# Tuning a nanobody against a betaproteobacterial epimerase/dehydratase

The starting design was a nanobody posed against an NAD dependent epimerase/dehydratase family protein from Betaproteobacteria. All structures and binding outcomes here were computational predictions, unsupported by experimental measurements.

Target: MRVTLLRIPGIYATDRPGGAPRERVVRGTPVLAAHEDVYTNHIHADDLARCCIAALHRGRPQRVVHASDDTEMKMGDYFDLVADLAGLPRPPRITRAAAGEAISPVGLSFMSESRRLLNRRLHEELRVVLRYPTVREGLIGG

Starting nanobody: QVQLQESGGGLVQPGGSLRLSCAASGTISKLKYAGWYRQAPGKERELVASILGKGETYYAESVEGRFTISRDNVKNTLYLQMNSLKPEDTAMYYCRDNIRLSWGQGTQVTVSS

Structure prediction before any mutation:
């Protein structure tokens, strides 16, 4: 059995309601203070589709490929960008100690580890040319 | 560089209406992410309304239902229709390109008897 596994991080899109992470910014849900903040990983929905197609044709068997774009941002920096583009206030910053009262358990689980997924195989094995290499380009152009 | 020029401000009685315009020039780029802001004397500049790349809009609670933001992509112009104006709406109104972080010079809106 030939299997190529795509690990998919936060998918975003701008072409439909709910596809961009604007609701969190509208609600004012806090993010962690910069020194406690975590890296998150993203991919535009169109580029994820390209990764899926490329995996069918060029995926190596028994291989894990991170379907993550080139963004290197902490979560708070990402939501600051979303807020800036929408003209809304940036999310408030809180300490991790205070986060249990302000942030849902699901939200806290995304803040439990700081992971920068290496996307070398996306570029070298799948040979995908990202249409939206970073979230800024995807949010503005997509 | 984008250059932004607001117009349409003036003096109006409470309950009246004004339509602000913001013409963008100096580039081919459209006003995809843009907004109207206002600053009253002694207060910080605040968002009034914004429009996103696909046309979704947001309004400050104090103006929702009375103000409407819109965009003409052909003319590269942003509008703010202001109805049911109140004295508290008195401020300098600014247009902003939220991608390029560019401001217009502002247009004064004064609402008084």
């Amino acid at each position: 059995m030939r299997v190529t596994l795509l690990r998919i991080p936060g998918i975003y899109a701008t072409d439909r309601p709910g596809g961009a992470p604007r609701e969190r910014v509208v609600r004012g849900t806090p993010v962690l203070a910069a020194h406690e903040d975590v890296y998150t990983n993203h991919i535009h929905a169109d580029d994820l589709a390209r990764c899926c197609i490329a995996a069918l044709h060029r995926g190596r068997p028994q291989r894990v490929v991170h379907a993550s774009d080139d963004t290197e941002m902490k979560m708070g920096d990402y939501f600051d960008l979303v807020a800036d583009l929408a003209g809304l206030p940036r999310p408030p910053r809180i300490t991790r100690a205070a986060a249990g009262e302000a942030i849902s358990p699901v939200g806290l689980s995304f803040m439990s580890e700081s992971r920068r997924l290496l996307n070398r195989r996306l570029h070298e094995e799948l040979r995908v040319v990202l249409r939206y290499p970073t979230v800024r380009e995807g949010l503005i152009g997509g | 560089q984008v250059q932004l020029q607001e117009s349409g401000g003036g003096l109006v009685q409470p309950g009246g209406s004004l339509r602000l315009s913001c013409a963008a020039s100096g580039t081919i780029s459209k006003l995809k992410y843009a907004g109207w802001y206002r600053q009253a004397p002694g207060k910080e500049r605040e968002l009034v309304a914004s429009i996103l790349g696909k046309g979704e809009t947001y309004y400050a609670e104090s103006v929702e239902g009375r103000f409407t933001i819109s965009r003409d992509n052909v003319k590269n112009t942003l509008y703010l229709q202001m109805n049911s104006l109140k004295p508290e709406d008195t401020a300098m109104y600014y247009c902003r390109d939220n991608i390029r972080l560019s401001w217009g010079q502002g247009t004064q809106v004064t609402v008084s008897s």

Residues are numbered sequentially along each chain, without an antibody numbering scheme. The nanobody's CDR2 lay across the target's T14, helical R22 and V26, and the helix end and loop spanning A86 to L88. CDR1 and CDR3 met target L85 and the helix carrying R136, L139 and I140. Each variant was made from, and compared with, the best design so far: the baseline.

## Variant 1

The first mutation was I to W at position 99 in CDR3, where isoleucine lay against target I140 and its backbone hydrogen-bonded to target R136. Predicted affinity fell sharply. No reliable pose emerged, perhaps because the indole was too bulky to sit beside this helix.

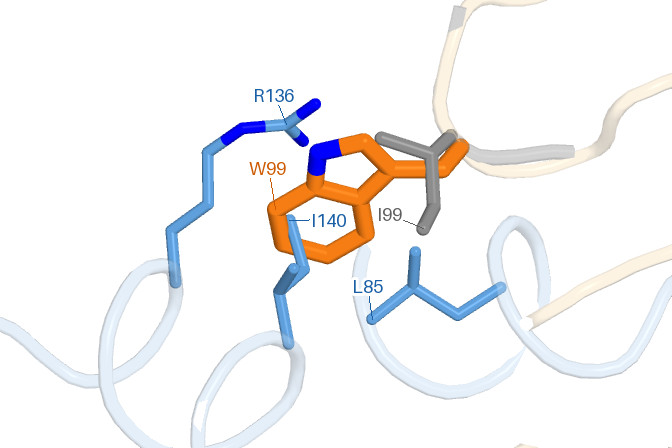
I to W at position 99 is overlaid on the baseline pose near target L85, R136 and I140, with the old side chain gray, the new orange and the target blue. Here and below, any dashes link polar atoms that lie close in one sampled model; the text counts only contacts that most of the models share.

## Variant 2

Y to N at position 33 accompanied L to Y at position 52. The tyrosine had touched target L85 and L139, hydrogen-bonding to the latter's backbone, while the leucine met target R22 and A86. This variant badly underperformed in silico and could not be placed with confidence. Both mutations brought polar groups toward largely hydrophobic surface, so either might have been responsible.

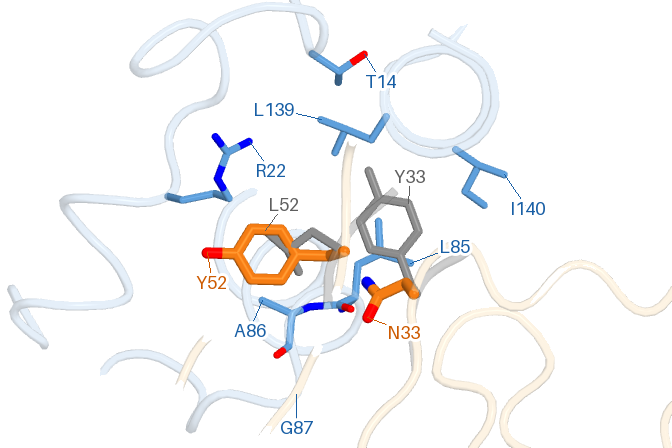
Y to N at position 33 and L to Y at position 52 are overlaid on the baseline pose near target R22, L85, A86 and L139.

## Variant 3

L to F at position 52 replaced the same CDR2 leucine, resting on target R22 and A86. The mutation was predicted to improve binding and was carried forward. Phenylalanine kept both contacts and reached target A20, V82 and L85, suggesting that a broad nonpolar ring filled this patch better. The binder's K32 and N98 also gained hydrogen bonds to the backbones of target L139 and L85, respectively.

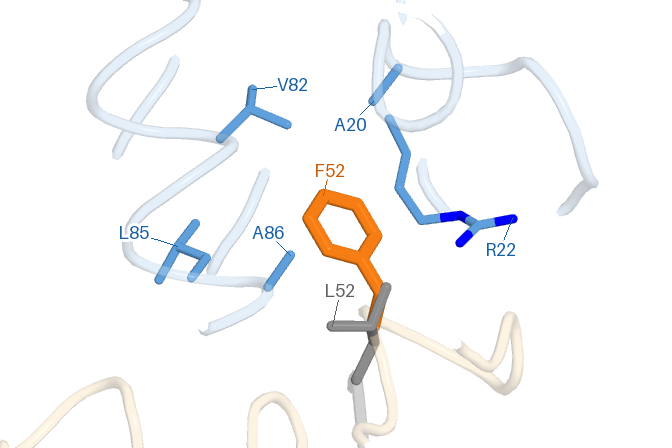
L to F at position 52 is shown among target A20, R22, V82, L85 and A86.

## Variant 4

F to S at position 52 removed the ring contacting target A20, R22, V82, L85 and A86. It was predicted to be strongly deleterious, and the binding mode became uncertain. Small, polar serine probably left the hydrophobic patch uncovered.

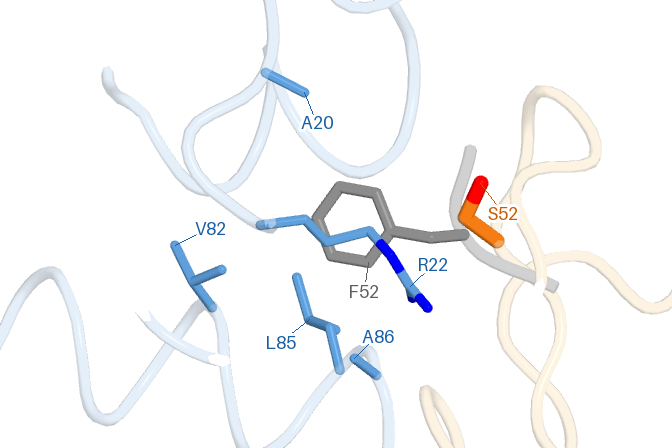
F to S at position 52 appears with target A20, R22, V82, L85 and A86.

## Variant 5

Y to T at position 58 was paired with N to V at position 98. The tyrosine had rested on target V26 and L88; the asparagine touched target L85 and hydrogen-bonded to its backbone. The pair was expected to hurt binding severely. No dependable pose resulted. Valine's side chain cannot hydrogen-bond and threonine offers little nonpolar surface, but their effects could not be separated.

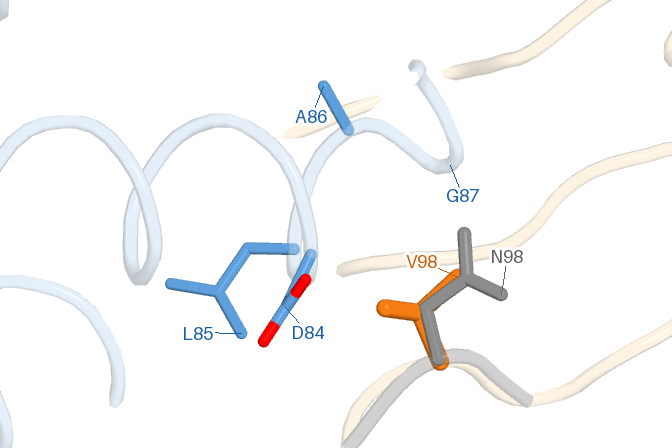
N to V at position 98 is overlaid on the baseline pose beside target D84 through G87.

## Variant 6

F to H at position 52 exchanged the ring lying on target A20, R22, V82, L85 and A86 for an imidazole. Predicted affinity fell steeply, leaving no convincing pose. Aromaticity alone seemed insufficient, likely because histidine's polar nitrogens are costly to bury.

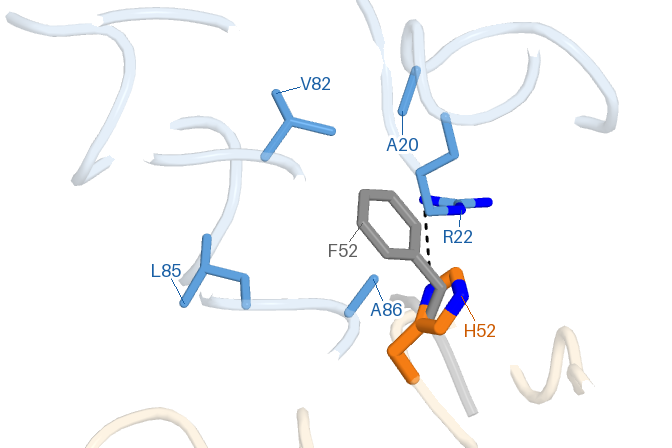
F to H at position 52 is drawn against target A20, R22, V82, L85 and A86.

## Variant 7

Y to D at position 33 and F to M at position 52 altered the residues covering target L139, L85 and the patch around A86. Together they were predicted to impair binding greatly, and the complex could not be modelled reliably. A carboxylate beside leucines or the loss of the rigid phenyl ring could each explain this.

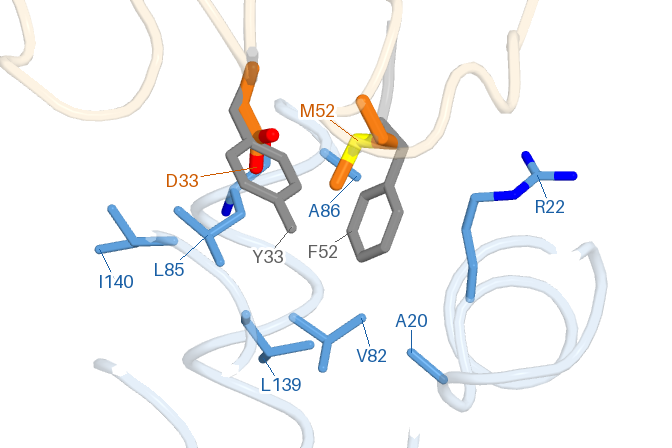
Y to D at position 33 and F to M at position 52 are overlaid on the baseline pose near target V82, L85, A86 and L139.

## Variant 8

E to I at position 56 came with Y to I at position 58. The glutamate had touched target P17, hydrogen-bonded to the backbone of G18 and formed a salt bridge with R22; the tyrosine covered target V26 and L88. The variant outperformed the baseline in silico and replaced it.

Binder I56 now met target R16 and R22, and I58 met target R22 and A86, although the binder's T57 lost its backbone hydrogen bond to R22. Nonpolar contact with the arginines' aliphatic stems may have outweighed an exposed salt bridge, but neither mutation was tested alone.

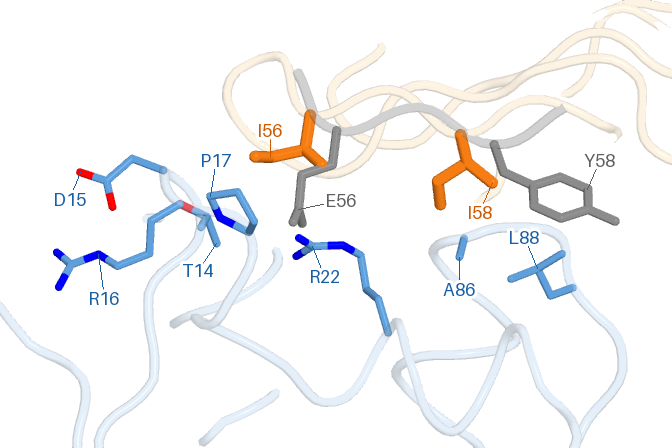
E to I at position 56 and Y to I at position 58 are shown with target R16, P17, R22, A86 and L88.

## Variant 9

Y to E at position 33 was combined with F to V at position 52, replacing the rings against target L139, L85 and the A86 patch. The combination was predicted to be highly deleterious and yielded no trustworthy pose. Glutamate may have buried a charge, or valine may have been too short to cover the patch.

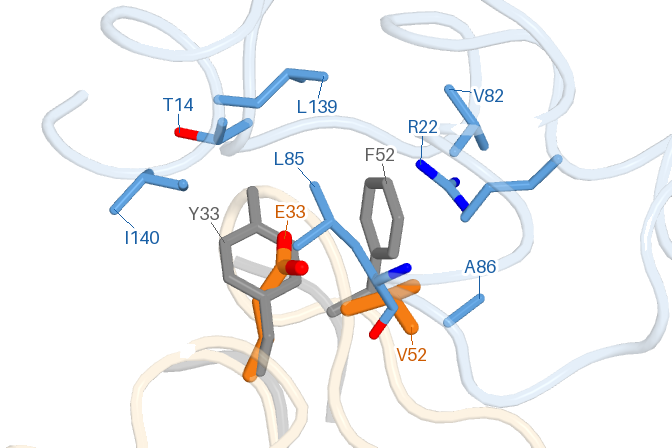
Y to E at position 33 and F to V at position 52 are overlaid on the baseline pose near target V82, L85, A86 and L139.

## Variant 10

G to Q at position 53 joined I to V at position 99. The glycine had only grazed target T14, and the isoleucine contacted target I140. Predicted affinity fell. Glutamine rested on T14 and valine still reached I140, but binder K54 lost its hydrogen bond to the target's G142 backbone, and binder I56 left target R16. Replacing the flexible glycine may have shifted CDR2, though the shorter valine could also have contributed.

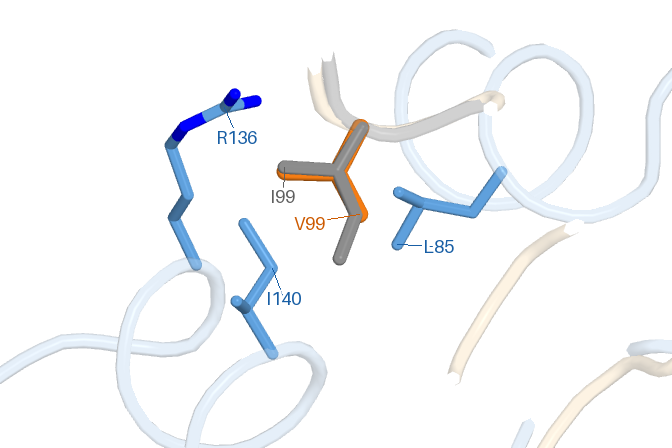
I to V at position 99 is shown beside target L85, R136 and I140.

## Variant 11

N to R at position 98 changed the asparagine that touched target L85 and hydrogen-bonded to its backbone. The variant underperformed by a wide margin in silico, with its placement unresolved. Long, charged arginine presumably could not reproduce the compact amide's fit at this helix end.

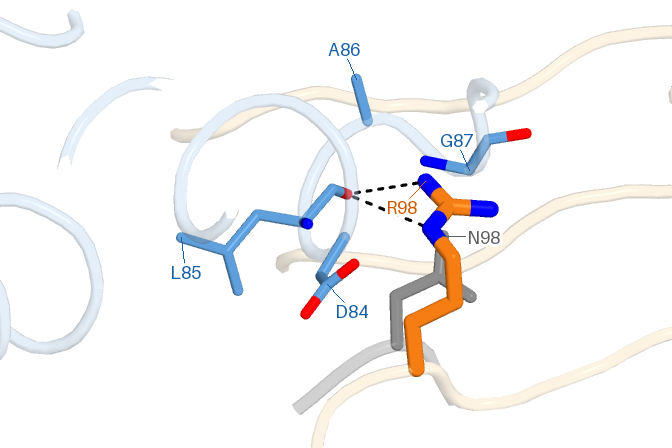
N to R at position 98 appears beside target D84 through G87.

## Variant 12

Y to A at position 33 was made with I to L at position 56. The tyrosine had contacted target L85 and L139, including the latter's backbone, and the isoleucine lay on target R16 and R22. The pair was predicted to be beneficial and became the baseline.

Alanine retained only L85. Leucine touched target T14, A20 and R22 and formed a backbone-to-backbone hydrogen bond with T14. Binder K54 also bonded to T14, while F52 traded target A20 and V82 for T14, and K32 lost its hydrogen bond to target I140. CDR2 appeared to have resettled, through either mutation or both. The tyrosine was evidently dispensable here, so its removal alone may not explain the earlier results at position 33.

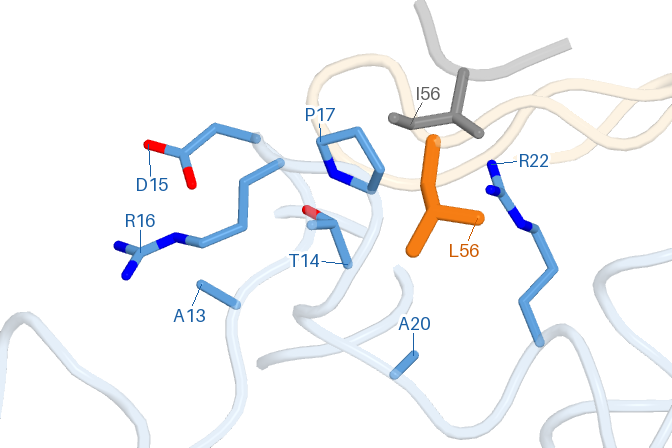
I to L at position 56 is shown with target T14, R16, A20 and R22.

## Variant 13

L to W at position 56 enlarged the residue touching target T14, A20 and R22. It was predicted to be neutral, so leucine stayed. Tryptophan kept those contacts, reached target P21 and hydrogen-bonded to the backbone of target P17. The site seemed roomy, but the contacts did not explain why no gain followed.

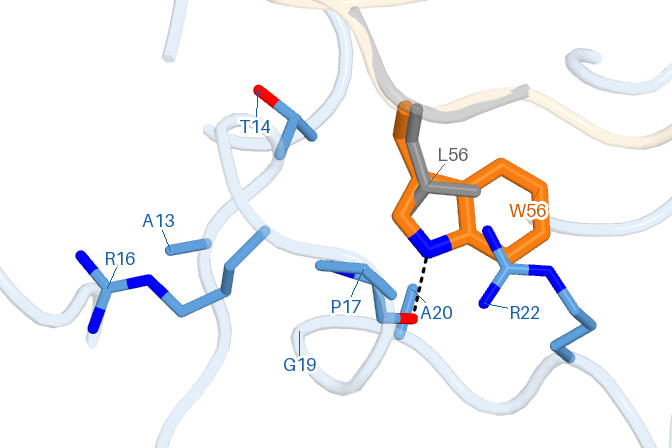
L to W at position 56 is drawn near target T14, P17, A20 and R22.

## Variant 14

G to F at position 53 and T to Y at position 57 changed residues whose backbones hydrogen-bonded to target L139 and R22, respectively. They were expected to hurt binding substantially. Tyrosine kept its bond, whereas phenylalanine lost the glycine's and lay against target T14, A20 and L139. Binder Y37 also lost a hydrogen bond to target G87. Bulk at position 53 plausibly prevented close backbone approach, though it was not tested separately.

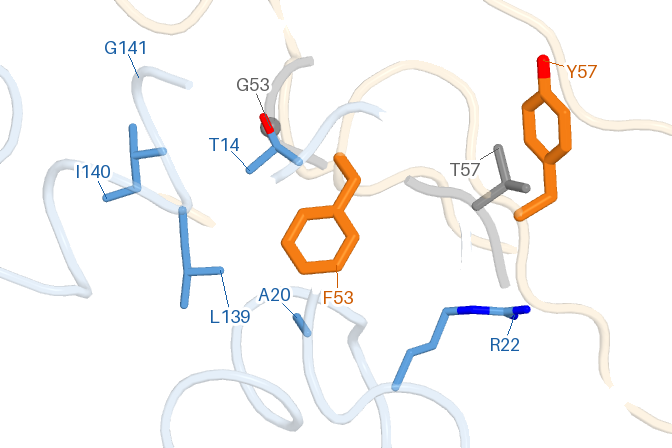
G to F at position 53 and T to Y at position 57 are shown with target T14, A20, R22 and L139.

## Variant 15

S to N at position 50 replaced a serine that touched target A86 and hydrogen-bonded to its backbone. This was predicted to impair binding. Asparagine kept both interactions and added a bond to the target's L85 backbone, but binder F52 lost contact with target T14, and L56 lost its hydrogen bond there. The larger side chain may have levered CDR2 away.

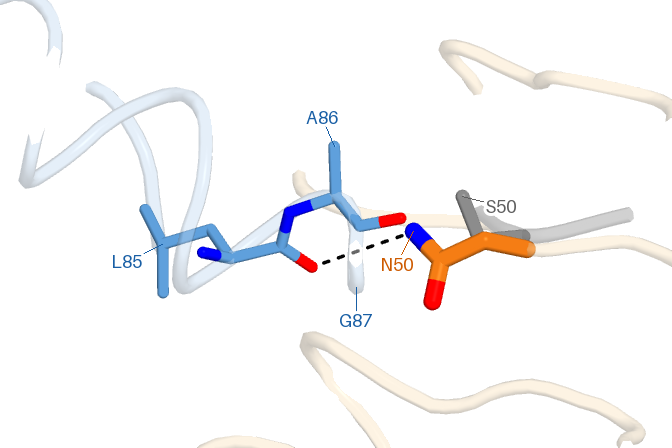
S to N at position 50 appears against target L85, A86 and G87.

## Variant 16

G to L at position 55 accompanied L to M at position 56. Both original residues had formed backbone hydrogen bonds with target T14, and the leucine also touched target A20 and R22. Predicted affinity was essentially unchanged, and the baseline stood. Both bonds survived, L55 reached target D15, and M56 gave up R22. Preserving the backbone pairing probably mattered more than these side chains.

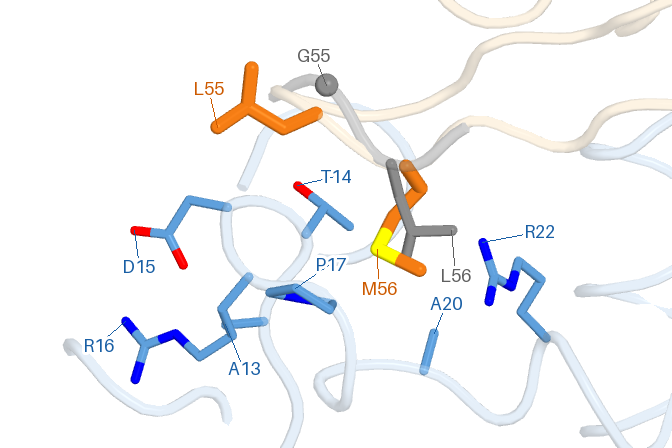
G to L at position 55 and L to M at position 56 are shown with target T14, D15, A20 and R22.

## Variant 17

T to W at position 57 was paired with N to Y at position 98. The threonine's backbone had hydrogen-bonded to target R22, and the asparagine to the target's L85 backbone. Predicted affinity fell drastically, and no credible pose remained. Either ring could have crowded the interface, although every variant lacking N98 had fared similarly.

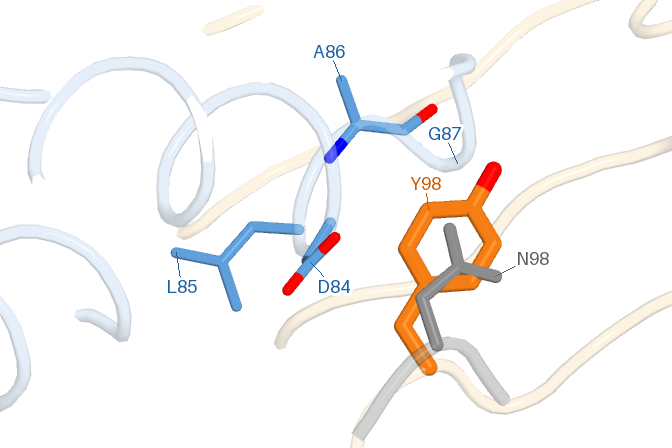
N to Y at position 98 is overlaid on the baseline pose beside target D84 through G87.

## The final design and what the target favors

Variant 12 was the best design overall, far outperforming the start in silico with a confidently modelled interface. It carried Y to A at position 33, L to F at position 52, E to L at position 56 and Y to I at position 58.

Final nanobody: QVQLQESGGGLVQPGGSLRLSCAASGTISKLKAAGWYRQAPGKERELVASIFGKGLTIYAESVEGRFTISRDNVKNTLYLQMNSLKPEDTAMYYCRDNIRLSWGQGTQVTVSS

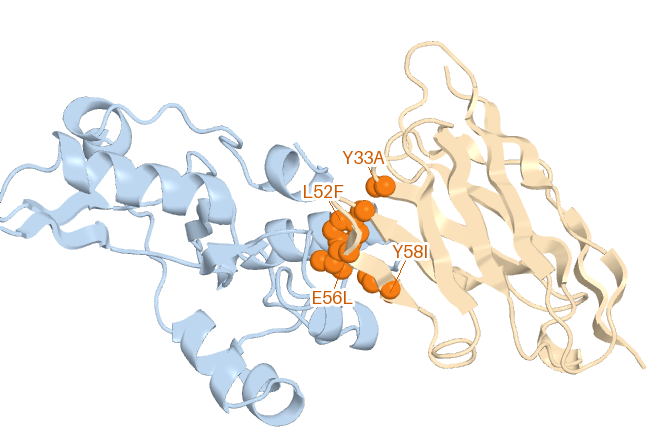
The final complex is shown with the target pale blue, the binder pale orange and side chains differing from the start as orange spheres.

The predictions favored nonpolar packing framed by hydrogen bonds involving the backbone. On the binder, position 52 preferred phenylalanine over target L85, A86 and L139. Position 56 accepted leucine, methionine or tryptophan near target T14 and A20, with no need for a salt bridge to R22. Isoleucine suited position 58 against target V26 and L88, and position 99 against target I140, while alanine sufficed at position 33.

Compact polar residues, binder S50 and N98, were favored for bonding to the backbone of target A86 and L85. The binder's G53 to T57 stretch supplied backbone bonds to target L139, T14 and R22. The predictions argued against polar residues at binder position 52, larger ones at 50 and 99, and replacing N98. More tentatively, since these came only in pairs, they disfavored polar or acidic replacements at 33 and added bulk at 53 or 57.